Side-chain swaps in a nanobody against SlyB

The target, SlyB protein from Sphingobacteriaceae: MLKNKIKAALCAFTVTTLAFAGCASGQNYDTPADTVKLNKEYSELTSDIKDLNAKLVTAQNKTSGYQSKESSSARDAMSAAQESKETASTATNGNVSDSKKAMRQAKKANNKANEAEDAADDQKENSKDITDLNKKIEKKKERLSNLDKQKAAIMAQVASPTDN

The starting binder, a nanobody (VHH): QVQLQESGGGLVQPGGSLRLSCAASGSNVELLVLGWYRQDPGKGRELVALINFLGITNYAGSVKGRFTISRDNAKNTVYLEMSSLKPEDTAVYYCNAFPFDEPEPFDLFWGQGTQVTVSS

Backbone model:
Amino acid sequence: MLKNKIKAALCAFTVTTLAFAGCASGQNYDTPADTVKLNKEYSELTSDIKDLNAKLVTAQNKTSGYQSKESSSARDAMSAAQESKETASTATNGNVSDSKKAMRQAKKANNKANEAEDAADDQKENSKDITDLNKKIEKKKERLSNLDKQKAAIMAQVASPTDN
Amino acid sequence: QVQLQESGGGLVQPGGSLRLSCAASGSNVELLVLGWYRQDPGKGRELVALINFLGITNYAGSVKGRFTISRDNAKNTVYLEMSSLKPEDTAVYYCNAFPFDEPEPFDLFWGQGTQVTVSS
């Protein structure tokens, strides 16, 4: 008879007729023989969390640089847009030299606007990376907590100072 | 080999407080999980509280909100702050450790236990 493993069972752990997955999904360990596999998963999760935390610290350390670049590029884009508006105003008299300057300032303003957009996108991506890393870390911590409970249940089965 | 020493048990009136301590000694083994279990006469051991190396805790439902587990990694010591104690909390309390690179299921380390008695 093939028994189905229920991976992502309801987050309620009852003693009646259900087989549990841990709440985050994953294998259930419920006998002393399972302890070797439990300890292996625990060690892997521990290593994964350490690696993810290092990545998180790296992304957090970049935050002030991305914020500064976003702020300065936004100011540069605003200044270039104002200069372009002013040079366009002076070019209405049909002077070729003023018209060429107005075209150069319009191109500069467009380039600065693109640079400001790129800086805003970079900051948004870094913020998203931080959010995604925190989510991965919390999911793995939740699995660790579930494994702690499973190990405790196994240990309660085998530990008795009065058996002998 | 890690050795565990519990202390802080005793007699207390209902509503009282106690603080249990468990010190781990031996080769400088990093302990992944430290915990407290308790055992009534004629019954098996039940989980009271766990704390892992990240500070993540788990409590039995019967003690949640009344008991607090903490650890001091520099001293390899786990504490159980017990408050609002009830006669049902009367038991021998055992410390347990899960070392890093844990081997066999039967290599888990237990202390000798400390008696907590809650009686008027």

The site is mostly helical and draws on target residues 32 to 50 and 141 to 161. At the start, the binder's CDR1 rests on target Tyr42, CDR2 spans both stretches and hydrogen-bonds to Ser145 and Asp148, CDR3 touches Thr35, Asn39 and Met155, and the framework meets Ala152 and Pro161. Numbering is sequential along each chain and follows no antibody scheme. All structures and binding effects here are predictions, not measurements. Each mutant is built on, and compared with, the best design so far, called the working design.

Predicted engagement of the target by the Pro105Met mutant persists essentially unchanged. In CDR3, the proline lies against target Thr35, whereas the more flexible methionine finds no lasting partner. That contact seems to matter little in this pose, and Pro105 stays.

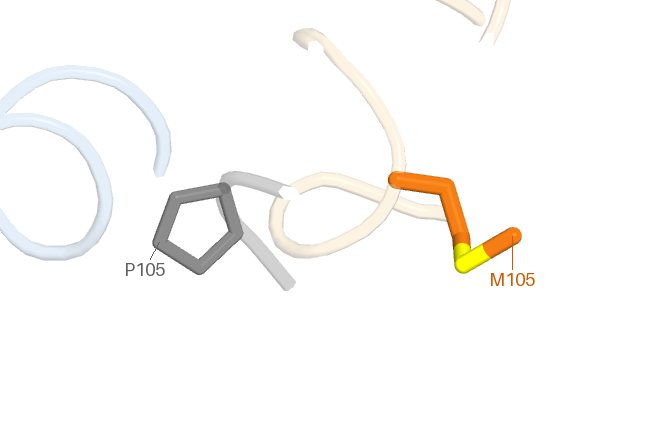
Pro105Met, with the old binder laid onto the new pose, the old side chain gray and the new one orange; target residues, blue in these close-ups, are too distant to be drawn here. Here and below, any dashes link polar atoms that lie close in one sampled model; some don't hold up in repeat predictions, and the text doesn't count them.

Benchmarked against the working design, the Asn58Lys mutant ranks far lower for predicted binding. This CDR2 asparagine hydrogen-bonds to target Ser145 and packs against Lys149. With lysine, no reliable binding arrangement emerges, so the cause can only be inferred: a long, positive side chain probably disrupts the short polar link and repels Lys149. The swap is dropped.

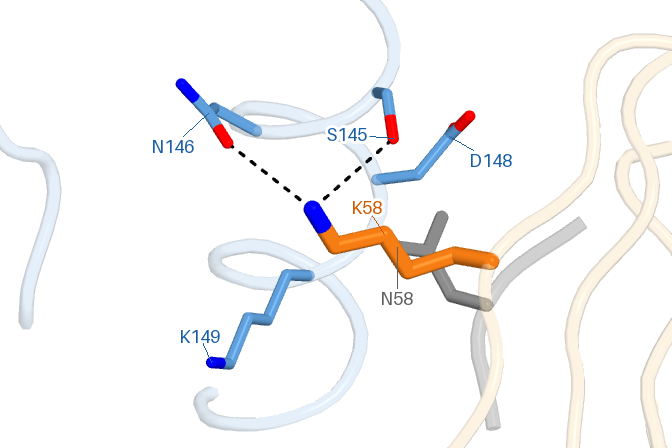
Asn58Lys, with target Ser145, Asn146, Asp148 and Lys149.

Swap in Glu102Pro and the nanobody ends up a stronger binder in the prediction. Old and new residues alike only graze target Asn39, so contacts do not explain the gain. Proline may stiffen CDR3 in a useful shape, or shedding the negative charge may help. This mutant becomes the working design.

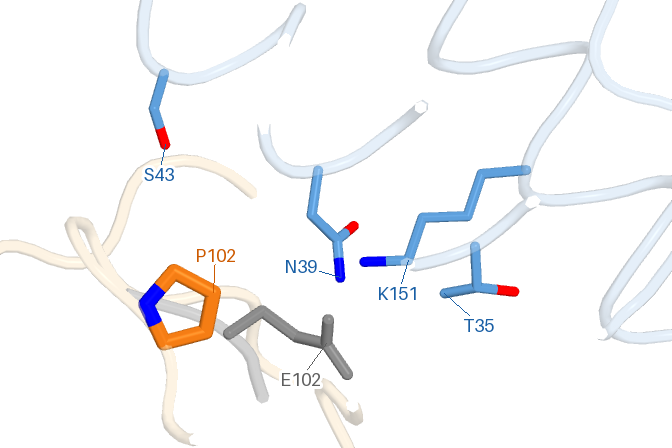
Glu102Pro, with target Thr35, Asn39, Ser43 and Lys151.

Once Val33Thr, Phe53Trp and Phe106Leu are in the sequence, affinity is predicted to be higher. In CDR1, Val33 packs on target Tyr42, while the similarly sized threonine uses its hydroxyl to hydrogen-bond with Asp148 and Lys151. In CDR2, Phe53 touches target Thr46 and Leu144; the broader tryptophan covers Tyr42, Thr46 and Lys50 and hydrogen-bonds to Thr46. In CDR3, Leu106 reaches target Pro32, Met155 and Val158, a nonpolar patch that the phenylalanine does not hold.

The pose also shifts, bringing binder Asn52 into a hydrogen bond with target Tyr42 and taking binder Leu32 off that ring. No single swap can take the credit, and all three are carried forward.

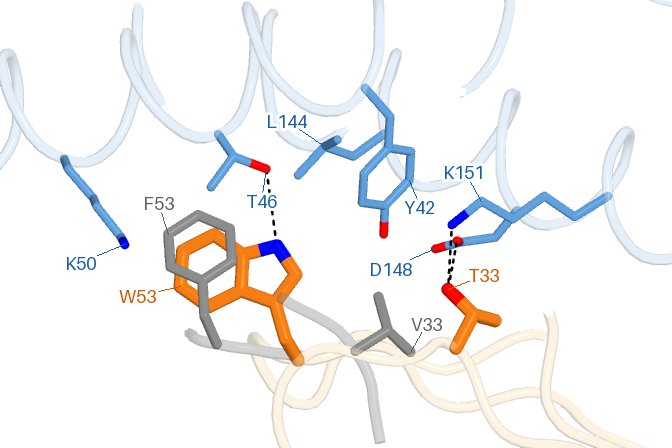
Phe53Trp and Val33Thr, with target Tyr42, Thr46, Lys50, Leu144, Asp148 and Lys151.

With Trp53Phe and Glu104Asp, modelled affinity stays about where it was. The smaller ring keeps only its packing on target Thr46, and neither acid at CDR3 position 104 has a steady partner. In a shifted pose, binder Thr33 loses its bond to target Lys151, but binder Phe98, Pro99 and Phe100 pick up Ala152, Lys151 and Tyr42 respectively, which may compensate. Neither swap is kept.

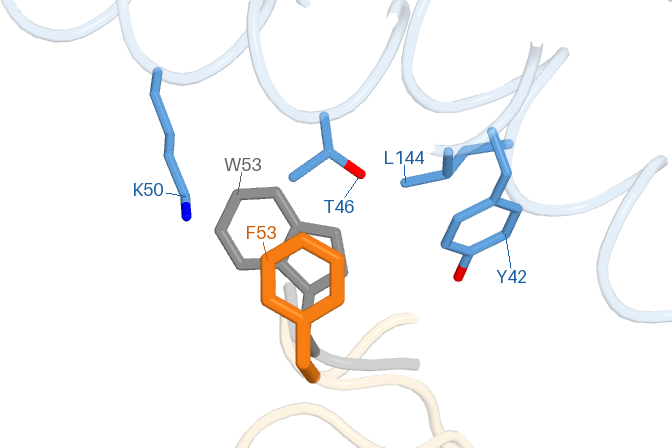
Trp53Phe, with target Tyr42, Thr46, Lys50 and Leu144.

Computed engagement of the target by the mutant carrying Pro103Ser and Asp107Leu intensifies. Position 103 makes no steady contact either way, and Leu107 gives up the aspartate's faint touch on target Val158. The effect is probably indirect, with a freed backbone or a lost charge letting CDR3 settle differently.

As the pose moves, binder Asn58 gains a hydrogen bond to the backbone of target Ser145, binder Phe98 meets Ala152, and the backbone of binder Pro99 bonds to Lys151. The Thr33 bond to target Lys151 and the Asn52 bond to Tyr42 disappear. Both swaps join the working design.

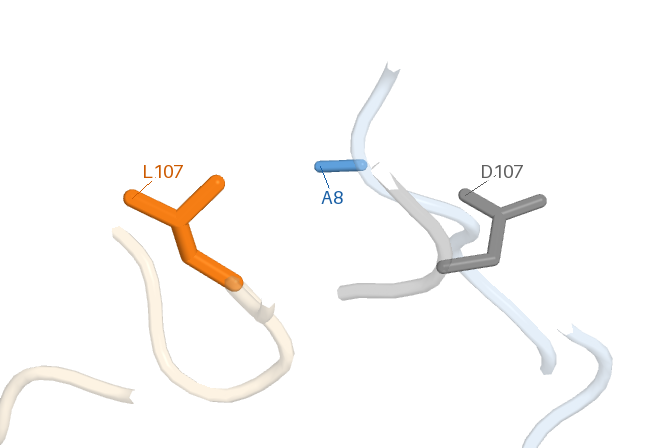
Asp107Leu, with the old binder laid onto the new pose and target Ala8 drawn.

Measured against the working design only by prediction, the mutant with Phe98Asp, Phe100Tyr and Asp101Ser ranks about equally for binding. In CDR3, Asp98 forms a salt bridge with target Lys151 but loses the phenylalanine's packing on Ala152. Phe100 by now nestles among target Leu38, Asn39, Tyr42, Asp148 and Lys151, with a backbone bond to Ser43. Tyrosine keeps most of that packing and bonds to Asp148 instead of Ser43.

Position 101 holds target Asn39 through its backbone, so serine serves as aspartate does. The new polar links may merely offset lost contacts, including those of binder Tyr37 and Leu50 with target Ala152. The set is not adopted.

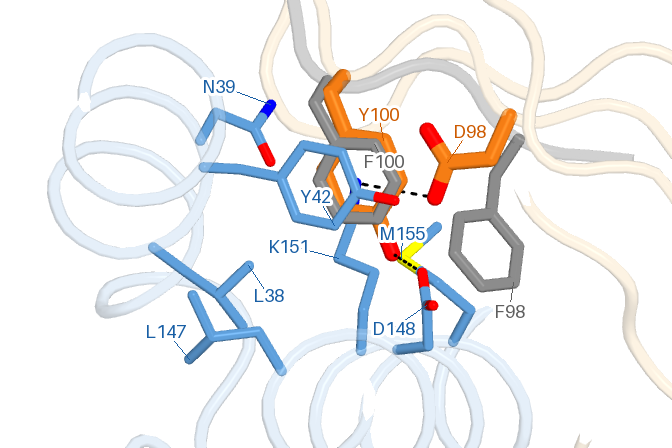
Phe100Tyr and Phe98Asp, with target Leu38, Asn39, Tyr42, Leu147, Asp148, Lys151 and Met155.

Swap in Leu108Trp and the nanobody is expected to bind much like the working design. This CDR3 leucine lies on target Met155, and tryptophan extends to Ala159 as well. However, framework residues Tyr37 and Leu47 lose their links to target Ala152, so the extra bulk seems to trade one contact for another. Leu108 stays.

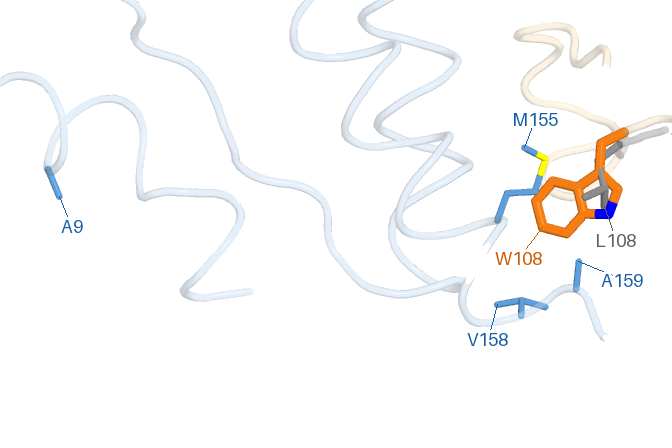
Leu108Trp, with target Ala9, Met155, Val158 and Ala159.

Once Leu32Tyr is in the sequence, predicted affinity is roughly unchanged. This CDR1 position has left the interface since the start, and a larger, more polar ring does not bring it back. The leucine is retained.

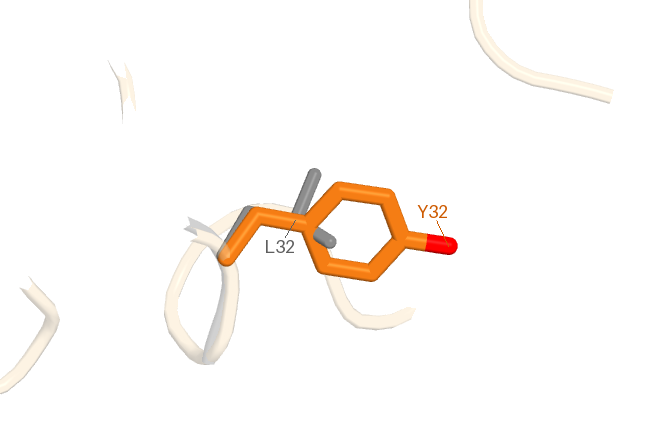
Leu32Tyr, with no target residue near enough to be drawn.

With Thr33Val, Trp53Phe and Phe100Arg, predicted affinity falls sharply. Val33 cannot make the threonine's hydrogen bond to target Asp148 and returns to Tyr42, while Phe53 exchanges Tyr42 and Lys50 for Leu144. Arg100 abandons the ring's whole niche and only brushes target Ser43, perhaps because a charged, flexible chain suits that space beside Lys151 poorly. The pose shifts too.

Since Trp53Phe is tolerated in an earlier mutant, suspicion rests mainly on positions 33 and 100. All three swaps are discarded.

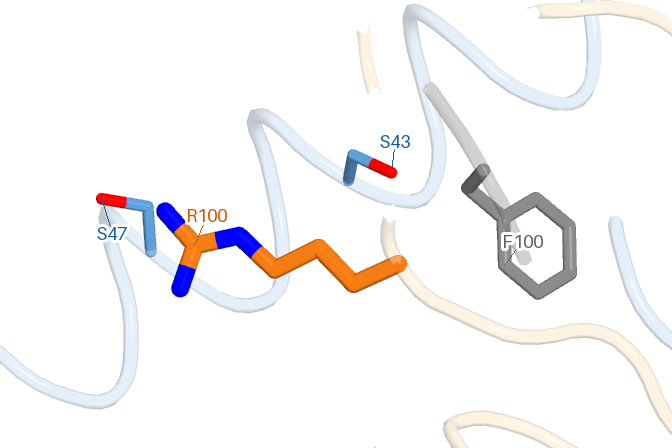
Phe100Arg, with the old binder laid onto the new pose and target Ser43 and Ser47 drawn.

Modelled engagement of the target by the mutant with Thr33Val, Phe100Ile and Glu104Met wanes greatly. Val33 again forfeits the bond to target Asp148, and Met104 skims Asn39 just as glutamate does. Ile100 keeps target Asn39 and Tyr42 but misses Leu38, Ser43, Asp148 and Lys151, and binder Phe98 slips off Ala152.

A branched hydrophobic side chain appears to be a poor substitute for a flat ring, although Thr33Val accompanies both non-aromatic replacements and could share the blame. None of these swaps is kept.

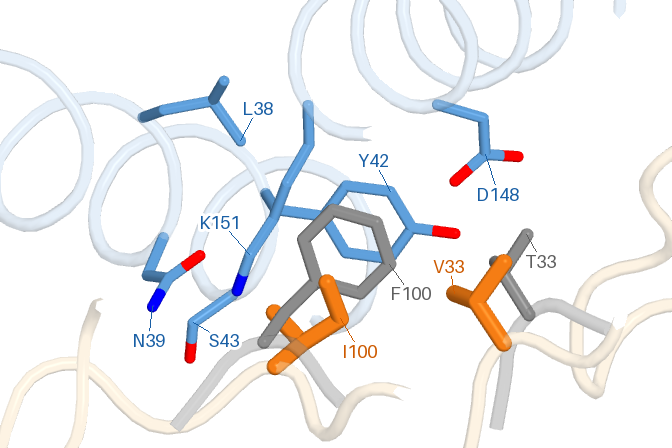
Phe100Ile and Thr33Val, with target Leu38, Asn39, Tyr42, Ser43, Asp148 and Lys151.

Benchmarked against the present working design, the pairing of Trp53Phe and Glu104Asp ranks about equally for predicted binding. Phenylalanine now covers target Tyr42 and Thr46, missing only Lys50, and the shorter Asp104 loses a marginal touch on Asn39. Backbone bonds from binder Phe100 to target Ser43 and from binder Pro105 to Thr35 also go, at little apparent cost. Either ring seems adequate at position 53, and the working design stands.

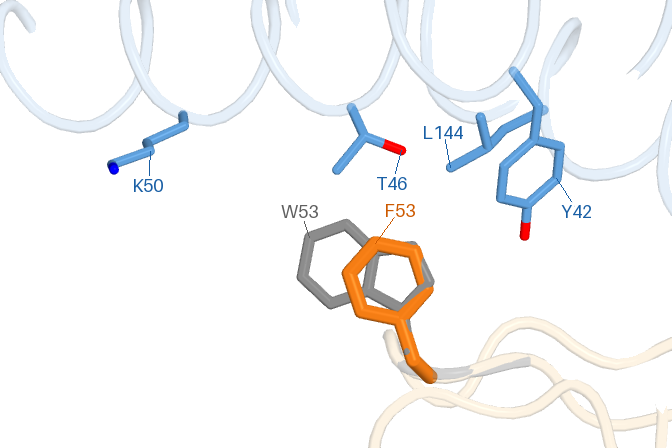
Trp53Phe, with target Tyr42, Thr46, Lys50 and Leu144.

Swap in Asn28Ser and predicted binding ends up much the same. Neither small polar residue holds the target from this part of CDR1. Elsewhere, binder Arg45 meets target Ser160 and binder Leu50 meets Lys149, without evident benefit. Asn28 stays.

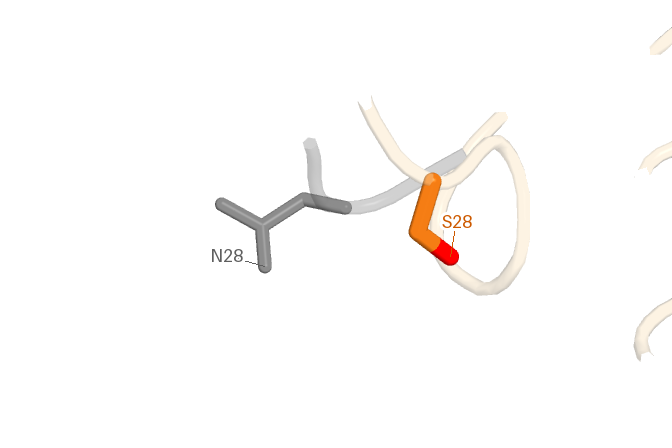
Asn28Ser, with the old binder laid onto the new pose and no target residue close enough to be drawn.

Once Leu50Tyr, Asn52Thr and Leu54Val are in CDR2, affinity is predicted to be much lower. The bulkier Tyr50 keeps target Asp148 but loses Ala152. Thr52 still packs on Asp148 but lacks the asparagine's hydrogen bond, and Val54 adds target Leu144 to its contact with Lys141.

The pose shifts, pulling binder Leu47 off target Ala152 and breaking the bonds between binder Asn58 and target Ser145. Disruption of this polar network is a plausible cause, though it cannot be pinned on one swap. The set is dropped.

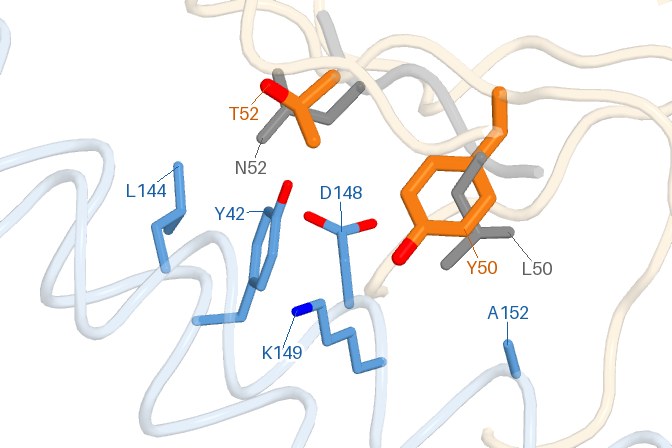
Leu50Tyr and Asn52Thr, with target Tyr42, Leu144, Asp148, Lys149 and Ala152.

With Ile56Leu, computed affinity stays about level. Both isomers pack from CDR2 against target Lys141, and leucine also touches Ser145. Side-chain branching seems unimportant here, and Ile56 remains.

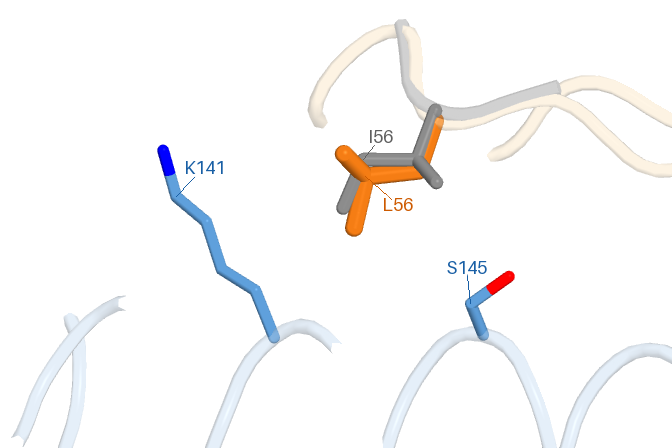
Ile56Leu, with target Lys141 and Ser145.

The best design overall carries Val33Thr, Phe53Trp, Glu102Pro, Pro103Ser, Phe106Leu and Asp107Leu. Its predicted binding ranks far above that of the start, and confidence in its modelled interface is moderate.

Its sequence: QVQLQESGGGLVQPGGSLRLSCAASGSNVELLTLGWYRQDPGKGRELVALINWLGITNYAGSVKGRFTISRDNAKNTVYLEMSSLKPEDTAVYYCNAFPFDPSEPLLLFWGQGTQVTVSS

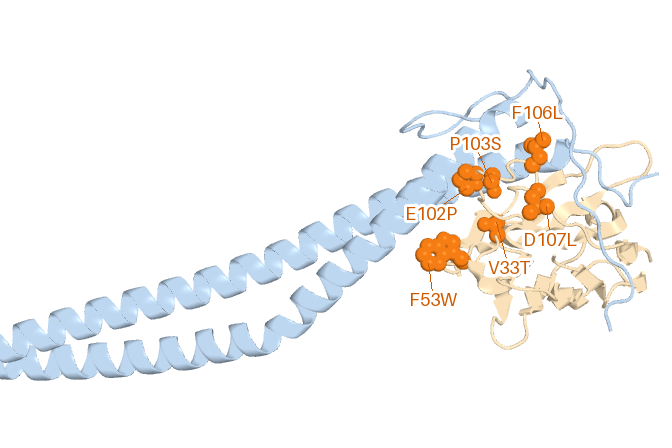
The whole final complex, with the target pale blue, the binder pale orange and the side chains that differ from the start as orange spheres.

For this target, the predictions favor compact, neutral hydrogen-bonding side chains on the binder: Asn58 facing target Ser145, and Thr33 and Asn52 facing Asp148. They favor an aromatic ring at binder position 100, phenylalanine or tyrosine, between target Leu38, Tyr42 and Lys151, and another at 53, tryptophan or phenylalanine, over Tyr42 and Thr46. Binder leucines supply the surrounding packing, with 47 and 50 on target Ala152, 106 on Pro32 and Thr35, and 108 on Met155. CDR3 does better with Pro102 and with Ser103 and Leu107 together, probably through loop shape or charge.

The clearest thing to avoid is lysine at binder position 58. On evidence from combined swaps only, the predictions also disfavor losing the ring at 100 along with the hydroxyl at 33, and remodelling positions 50, 52 and 54 together. The swaps tried at binder positions 28, 32, 56, 105 and 108 offer little predicted gain.